Our target was a DUF4404 domain-containing protein from a Chthoniobacterales bacterium. Its site was a largely helical surface, with a hydrophobic middle bordered by charged and polar side chains. Nothing here rests on a binding measurement: every structure and every outcome was computed.

The target sequence, possibly one domain of the protein, was: MRSIRRTEARSPTTMIEDRIEVIESTLVQAQNIPGDRKAELLKLVAELRSEVRKLAETHRDEASSIASFAEVSAHEVSRSQKNTQLAETALHGLHLSVQGLEESHPVIVGIVNRFATALSNMGL

We started from this 66-residue minibinder: DSEEEEEEEREATEAFIEVLEALAKGDKGELTEEEVEEIKEILEEVAERNPKLKHLVKVLINILSN

This is the structural model for those sequences.
């Protein structure tokens, strides 16, 4: 018997989608991000959403890790009093989440790298 | 078996992310010494089960120690 609400929080595509929504909401509400940079980040989130959704069809664990590290990264970068070590750790985890996908999934690797770079440039 | 290894790595990654999220919420100062030690033990197991996270585990353990 499956409940798509609580039990699904551990593994399913719904969890991945929820994390992407949180990333978008976090960046929209952030007060410390200049407007032109916020627009760039939100465009990358839209691209990330599309590619993570596709990746989840065949590489669910990788898609989940990408969404999770991206969420923590966006959260830490958007804080007014950020912890630089935690932000750097989350961004490093984001880079690791696409390790090994460079040849098979170059589009999502590119989007993740650009997103992480854009966040790093803002959160320091 | 490769399916079991993937599940262990997934579980380790999920545990790491839960710890990272807890620290990101700024709750380190609210942790008892016992909770800090328990989290460090979890992080050491994470590094064994998913060696890709080993460097990141060391960073989090250092944060918890200072």
């Amino acid at each position: 018997m499956r409940s798509i609400r609580r039990t699904e929080a551990r593994s399913p595509t719904t969890m991945i989608e929820d994390r992407i929504e949180v990333i978008e909401s976090t960046l929209v509400q952030a007060q410390n991000i200049p407007g032109d940079r916020k627009a760039e980040l939100l465009k990358l989130v839209a691209e990330l959403r599309s590619e993570v959704r596709k990746l989840a069809e065949t590489h669910r664990d990788e898609a989940s890790s990408i969404a999770s590290f991206a969420e923590v990264s966006a959260h830490e970068v958007s804080r007014s009093q950020k912890n630089t070590q935690l932000a750097e750790t989350a961004l490093h985890g984001l880079h690791l989440s696409v390790q090994g996908l460079e040849e098979s999934h170059p589009v999502i690797v590119g989007i993740v790298n650009r997103f992480a770079t854009a966040l790093s440039n803002m959160g320091l | 078996d490769s399916e079991e290894e993937e599940e262990e790595e997934r579980e380790a990654t999920e545990a790491f992310i839960e710890v990272l999220e807890a620290l990101a919420k700024g709750d380190k100062g609210e942790l008892t010494e016992e909770e800090v030690e328990e989290i460090k033990e979890i992080l050491e197991e994470v590094a064994e089960r998913n060696p890709k996270l080993k460097h990141l585990v060391k960073v989090l353990i250092n944060i918890l120690s200072n």

From the binder's first helix, Phe16, Ile17, Leu20 and Leu23 covered a patch that included the target's Phe69, Val72, Leu86 and Thr89, while Ala24 lay against the target's Glu76. The binder's Arg10 and Glu21 formed salt bridges with the target's Asp61 and Arg19, respectively. From the third helix, Leu56, Leu60 and Ile63 rested along the target's Gln85, Leu86, Thr89 and His92. Each variant carried one binder replacement and was compared with the baseline, the best design up to that point.

The binder with K54A was predicted to match the baseline. Neither lysine nor alanine at this third-helix position kept a steady contact with the target, so shortening the side chain apparently cost the interface nothing. We kept Lys54.

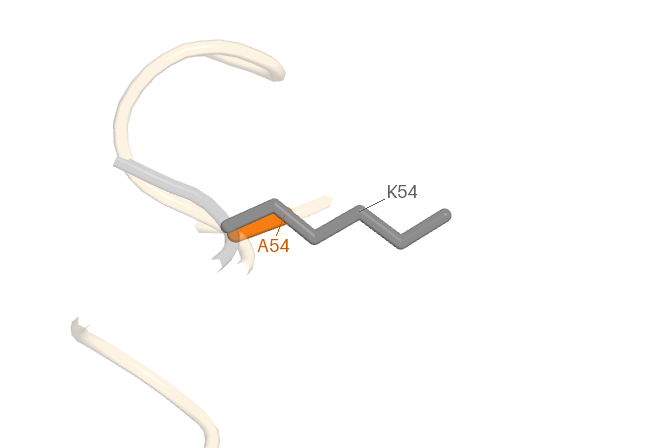
K54A, with no target residue near enough to draw; in the close-ups the old side chain is gray, the new one orange and target residues blue. Dashes in these pictures mark polar contacts in a single prediction; the description keeps to bonds found in a majority of the models.

E14K left the binder's predicted hold on the target tighter. Glu14, on the first helix, had no lasting partner, whereas lysine formed a salt bridge with the target's Asp61, already paired with the binder's Arg10. Turning a negative charge into a positive one beside that carboxylate probably explained the gain. This variant became the baseline.

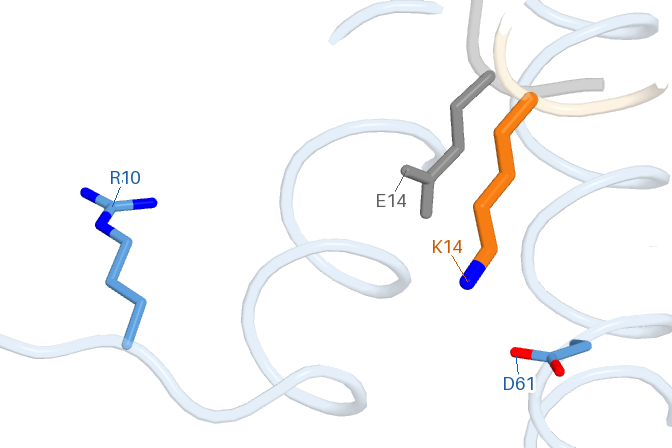
E14K with the target's Arg10 and Asp61.

Once K25Y was introduced, the design became a tighter binder in the prediction. Lys25, also on the first helix, had made no steady contact. Tyrosine hydrogen-bonded to the target's Glu71 and lay against His75. A flat ring bearing a hydroxyl can do both jobs at once, which likely suited this polar rim. The baseline now carried E14K + K25Y.

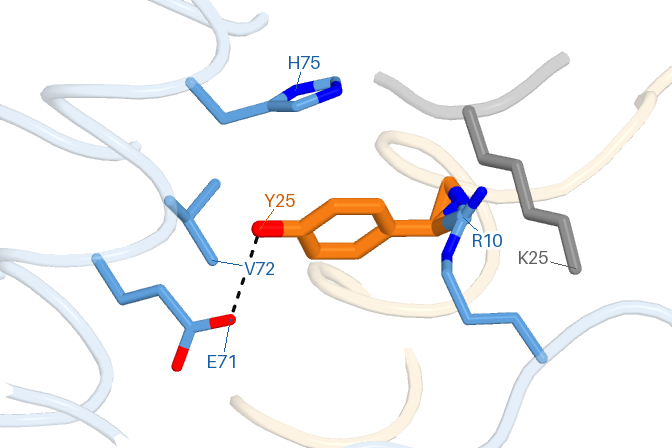
K25Y with the target's Arg10, Glu71, Val72 and His75.

The binder with N62D was computed to bind about as well as the baseline. On the third helix, Asn62 only grazed the target's Gln85, and aspartate made a hydrogen bond to it. An exposed hydrogen bond competes with water, which may be why this one brought no advantage. Asn62 stayed.

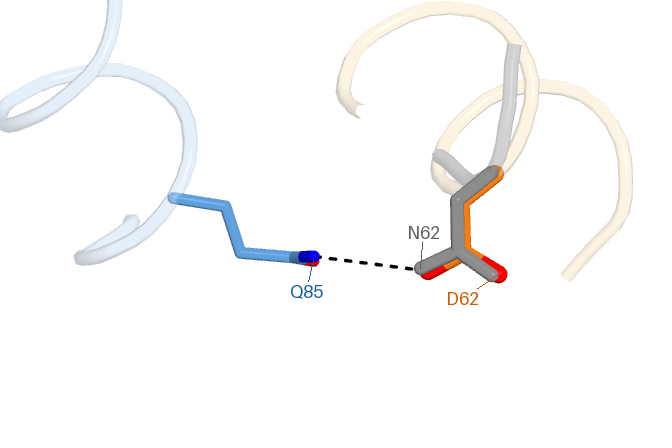
N62D with the target's Gln85.

A15F loosened the modelled hold relative to the baseline. Ala15, on the first helix, had no steady target contact, and phenylalanine merely brushed the target's Arg2. Elsewhere, the binder's Leu60 lost its packing against the target's Thr89. The bulky ring may have disturbed how the binder sat while offering little in return, and we kept alanine.

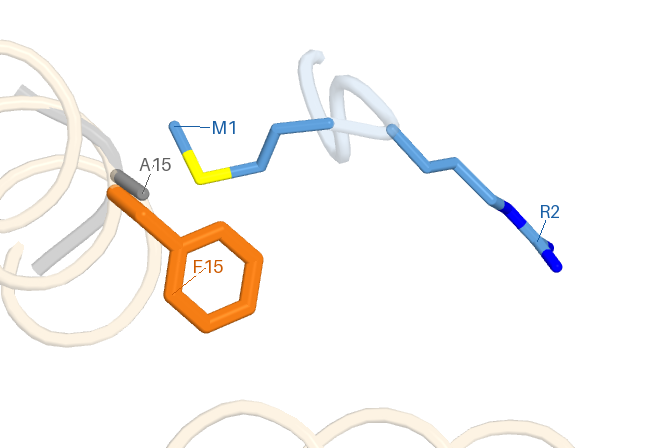
A15F with the target's Met1 and Arg2.

With R49I, the design became neither a tighter nor a weaker binder in the calculation. This second-helix position engaged the target with neither side chain, so trading a charge for a hydrophobic branch seemed immaterial to the interface. Arg49 remained.

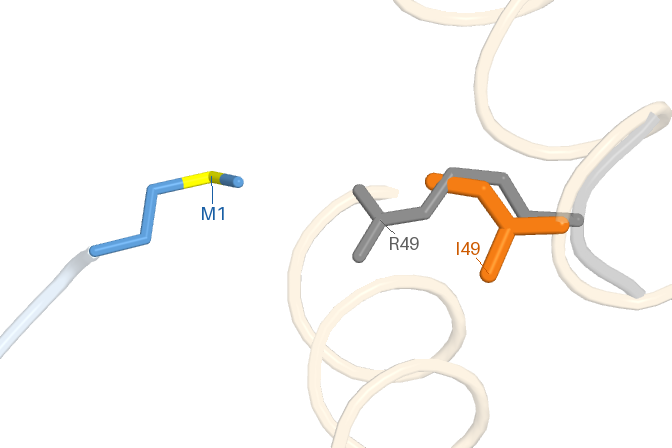
R49I with the target's Met1.

The binder with R10K was expected to perform on a par with the baseline. Like arginine, lysine lay against the target's Asp61 and formed a salt bridge with it. Either long, positive side chain appeared to serve, and the baseline kept arginine.

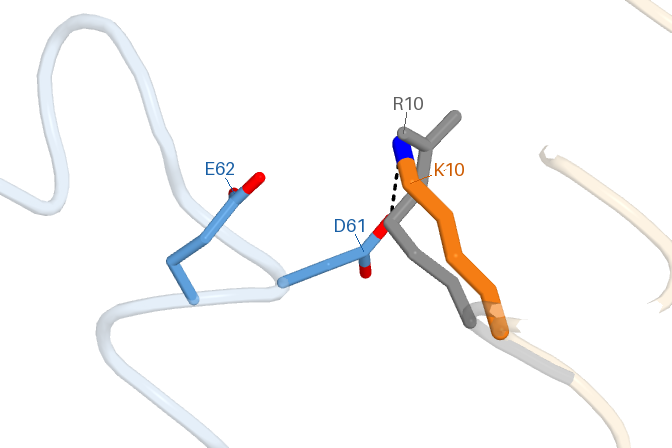
R10K with the target's Asp61 and Glu62.

V46N left the predicted hold looser than the baseline's. Neither residue at this second-helix position touched the target steadily, so the contacts did not explain the loss. A polar asparagine might support the binder's own fold less well than valine, but that was only a guess. We kept Val46.

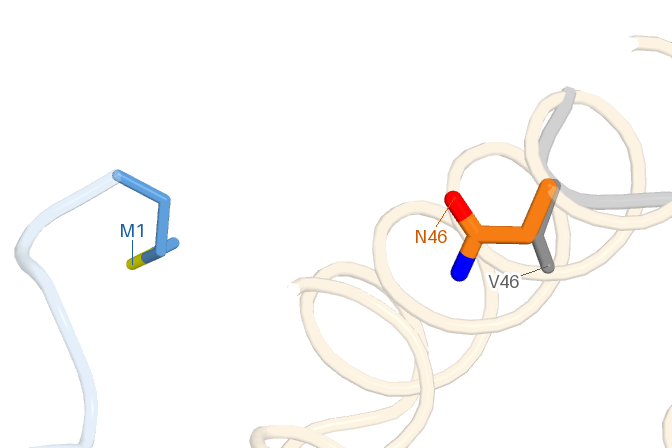
V46N with the target's Met1.

Once I39M was introduced, predicted binding was neither stronger nor weaker. One hydrophobic side chain replaced another on the second helix, and neither had a lasting contact with the target. Ile39 stayed.

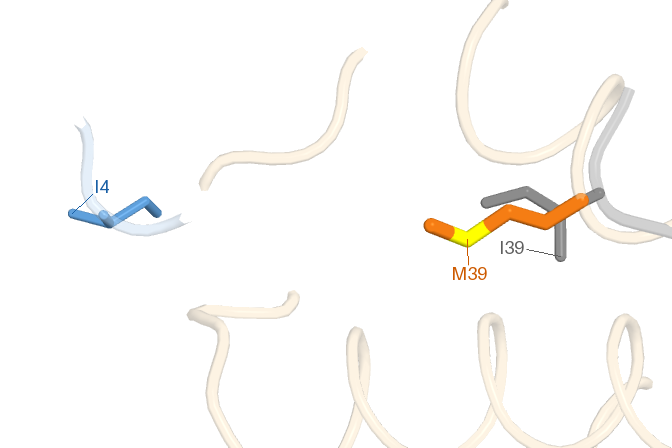
I39M with the target's Ile4.

The binder with L23M matched the baseline in modelled binding. Methionine rested against the target's Leu86 just as leucine had, suggesting that this spot accepted either hydrophobic side chain of roughly that size. We retained Leu23.

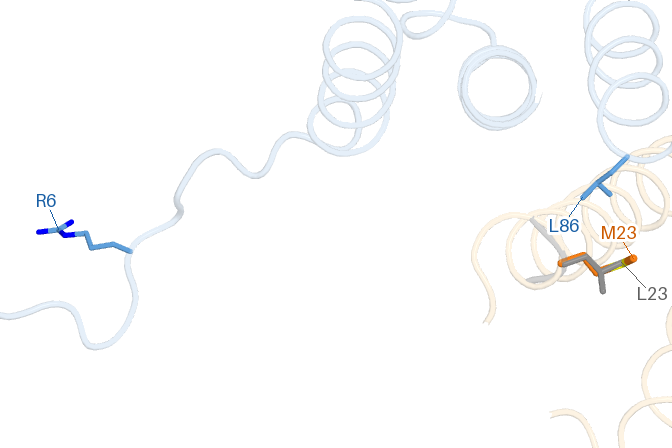
L23M with the target's Arg6 and Leu86.

A24Y left the predicted hold far looser. In the baseline, Ala24 sat on the first helix in light contact with the target's Val72, His75, Glu76, Arg79 and Leu86. With tyrosine, the binder could not be placed reliably, so there were no new contacts to trust. Most likely the space was too small for the ring, and alanine stayed.

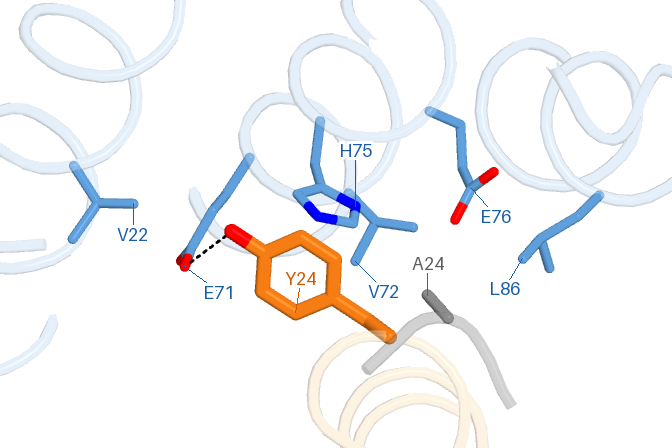
A24Y with the target's Val22, Glu71, Val72, His75, Glu76 and Leu86.

With E18D, the design became neither tighter nor weaker as a predicted binder. The replacement shortened an acidic side chain on the first helix while preserving its charge, and neither version had a steady partner on the target. Glu18 was kept.

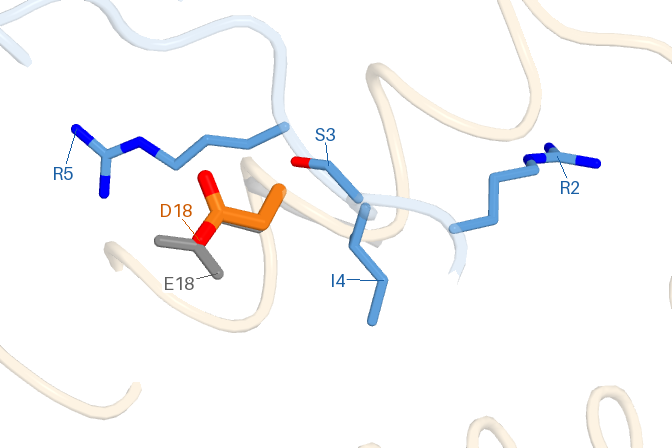
E18D with the target's Arg2, Ser3, Ile4 and Arg5.

The binder with I39L was predicted to equal the baseline. Unlike isoleucine, leucine packed against the target's Ile4. The backbone of the binder's Ala24 also gained a hydrogen bond to the target's His75, while the binder's Leu56 lost contact with the target's Leu96. These changes may have offset each other, or simply mattered little. Ile39 again remained.

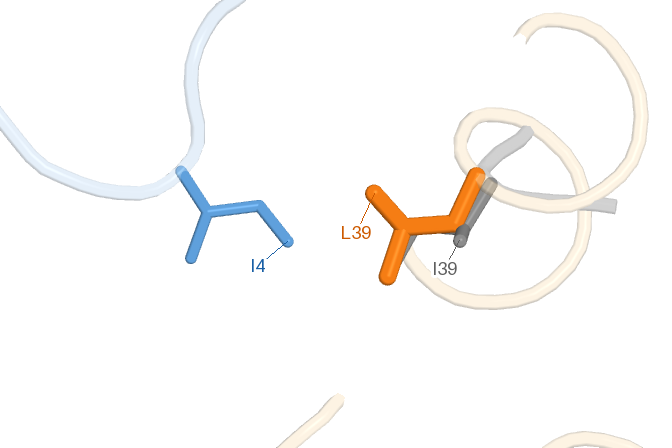
I39L with the target's Ile4.

A24Q made the computed hold much looser than the baseline's. Where alanine had touched only lightly, glutamine packed against the target's Val72 and His75 and hydrogen-bonded to His75, Glu76 and the backbone of Val72, while its own backbone bonded to Arg79. The binder's Val46 also picked up the target's Met1, but Tyr25 lost its hydrogen bond to the target's Glu71. So a richer set of contacts came with a worse prediction. Taken with the tyrosine result, this suggested that a larger side chain at position 24 upset the close fit of the helix. We kept Ala24.

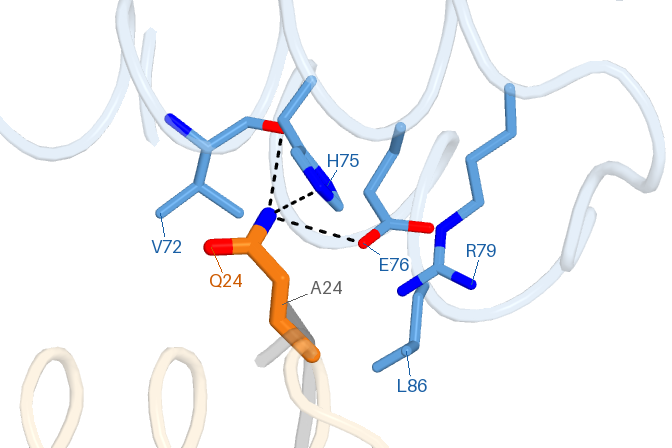
A24Q with the target's Val72, His75, Glu76, Arg79 and Leu86.

Once L31F was introduced, the design was predicted to bind neither more nor less tightly. Leu31, in a loop, had no steady target contact, while phenylalanine lay against the target's Arg6. Aromatic rings can pair well with arginine, but this contact outside the main site seemed to add little. Leu31 stayed.

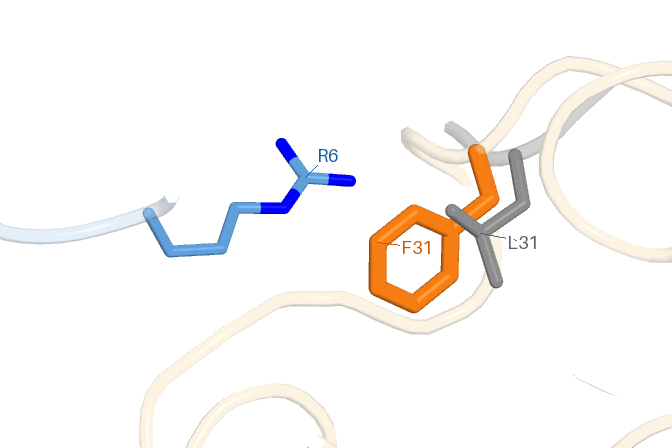
L31F with the target's Arg6.

The binder with F16R fell far short of the baseline in predicted binding. Phe16 had packed against the target's Phe69 and Thr89, and with arginine no dependable binding arrangement emerged. Losing the aromatic ring and pushing a charge into a mostly nonpolar patch were the likely causes. Phe16 was retained.

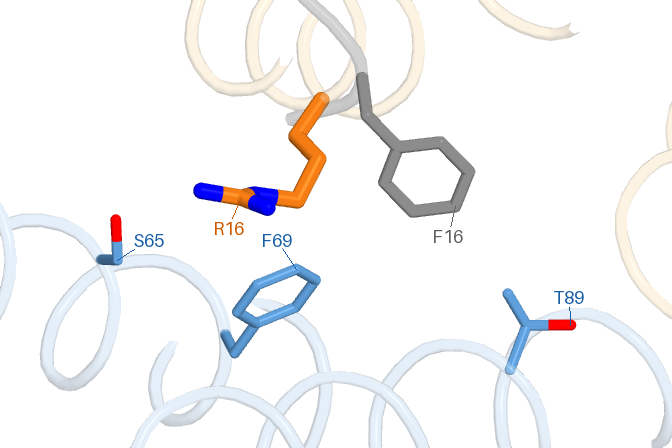
F16R, laid onto the earlier design's pose, with the target's Ser65, Phe69 and Thr89.

I17T left the modelled hold about as it was. Ile17 lay against the target's Ser65, Ser68 and Phe69, and the smaller threonine kept Ser68 and Phe69 within reach. With serines making this part of the surface partly polar, a branched side chain with a hydroxyl apparently sufficed. We kept isoleucine.

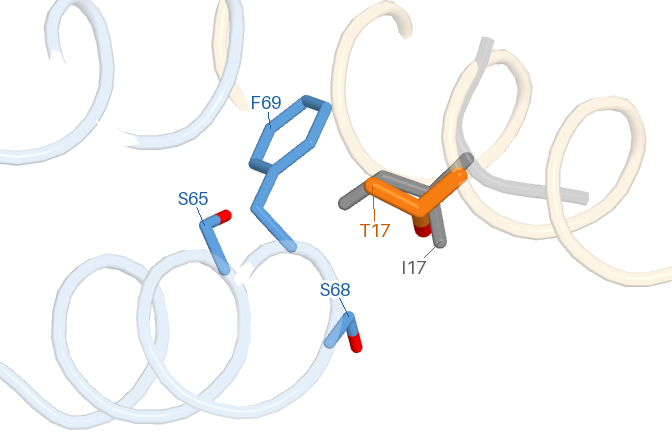
I17T with the target's Ser65, Ser68 and Phe69.

The best design overall was therefore E14K + K25Y. It was predicted to bind far better than the starting design, and its interface was modelled with confidence.

Its sequence was: DSEEEEEEEREATKAFIEVLEALAYGDKGELTEEEVEEIKEILEEVAERNPKLKHLVKVLINILSN

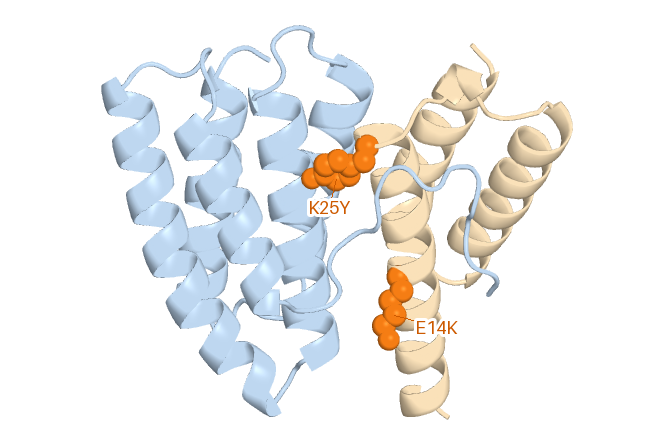
The final complex, with the target pale blue, the binder pale orange and the side chains changed by E14K + K25Y as orange spheres.

So what did this target want? The predictions favored a hydrophobic core, with the binder's Phe16 against the target's Phe69 and Thr89. The binder's Leu20, Leu56, Leu60 and Ile63 completed that core, although they were never varied, and neither was Glu21, which paired with the target's Arg19. Binder position 23 accepted leucine or methionine, and position 17 isoleucine or threonine. At the rim, the predictions favored positive side chains at binder positions 10 and 14, facing the target's Asp61, and tyrosine at 25, reaching the target's Glu71 and His75.

They also favored keeping binder position 24 as small as alanine, and avoiding arginine at 16, a bulky ring at 15 and asparagine at 46. An added contact was not enough by itself: the predicted gains came from matching the chemistry of the rim while leaving the core and the close fit at Ala24 intact.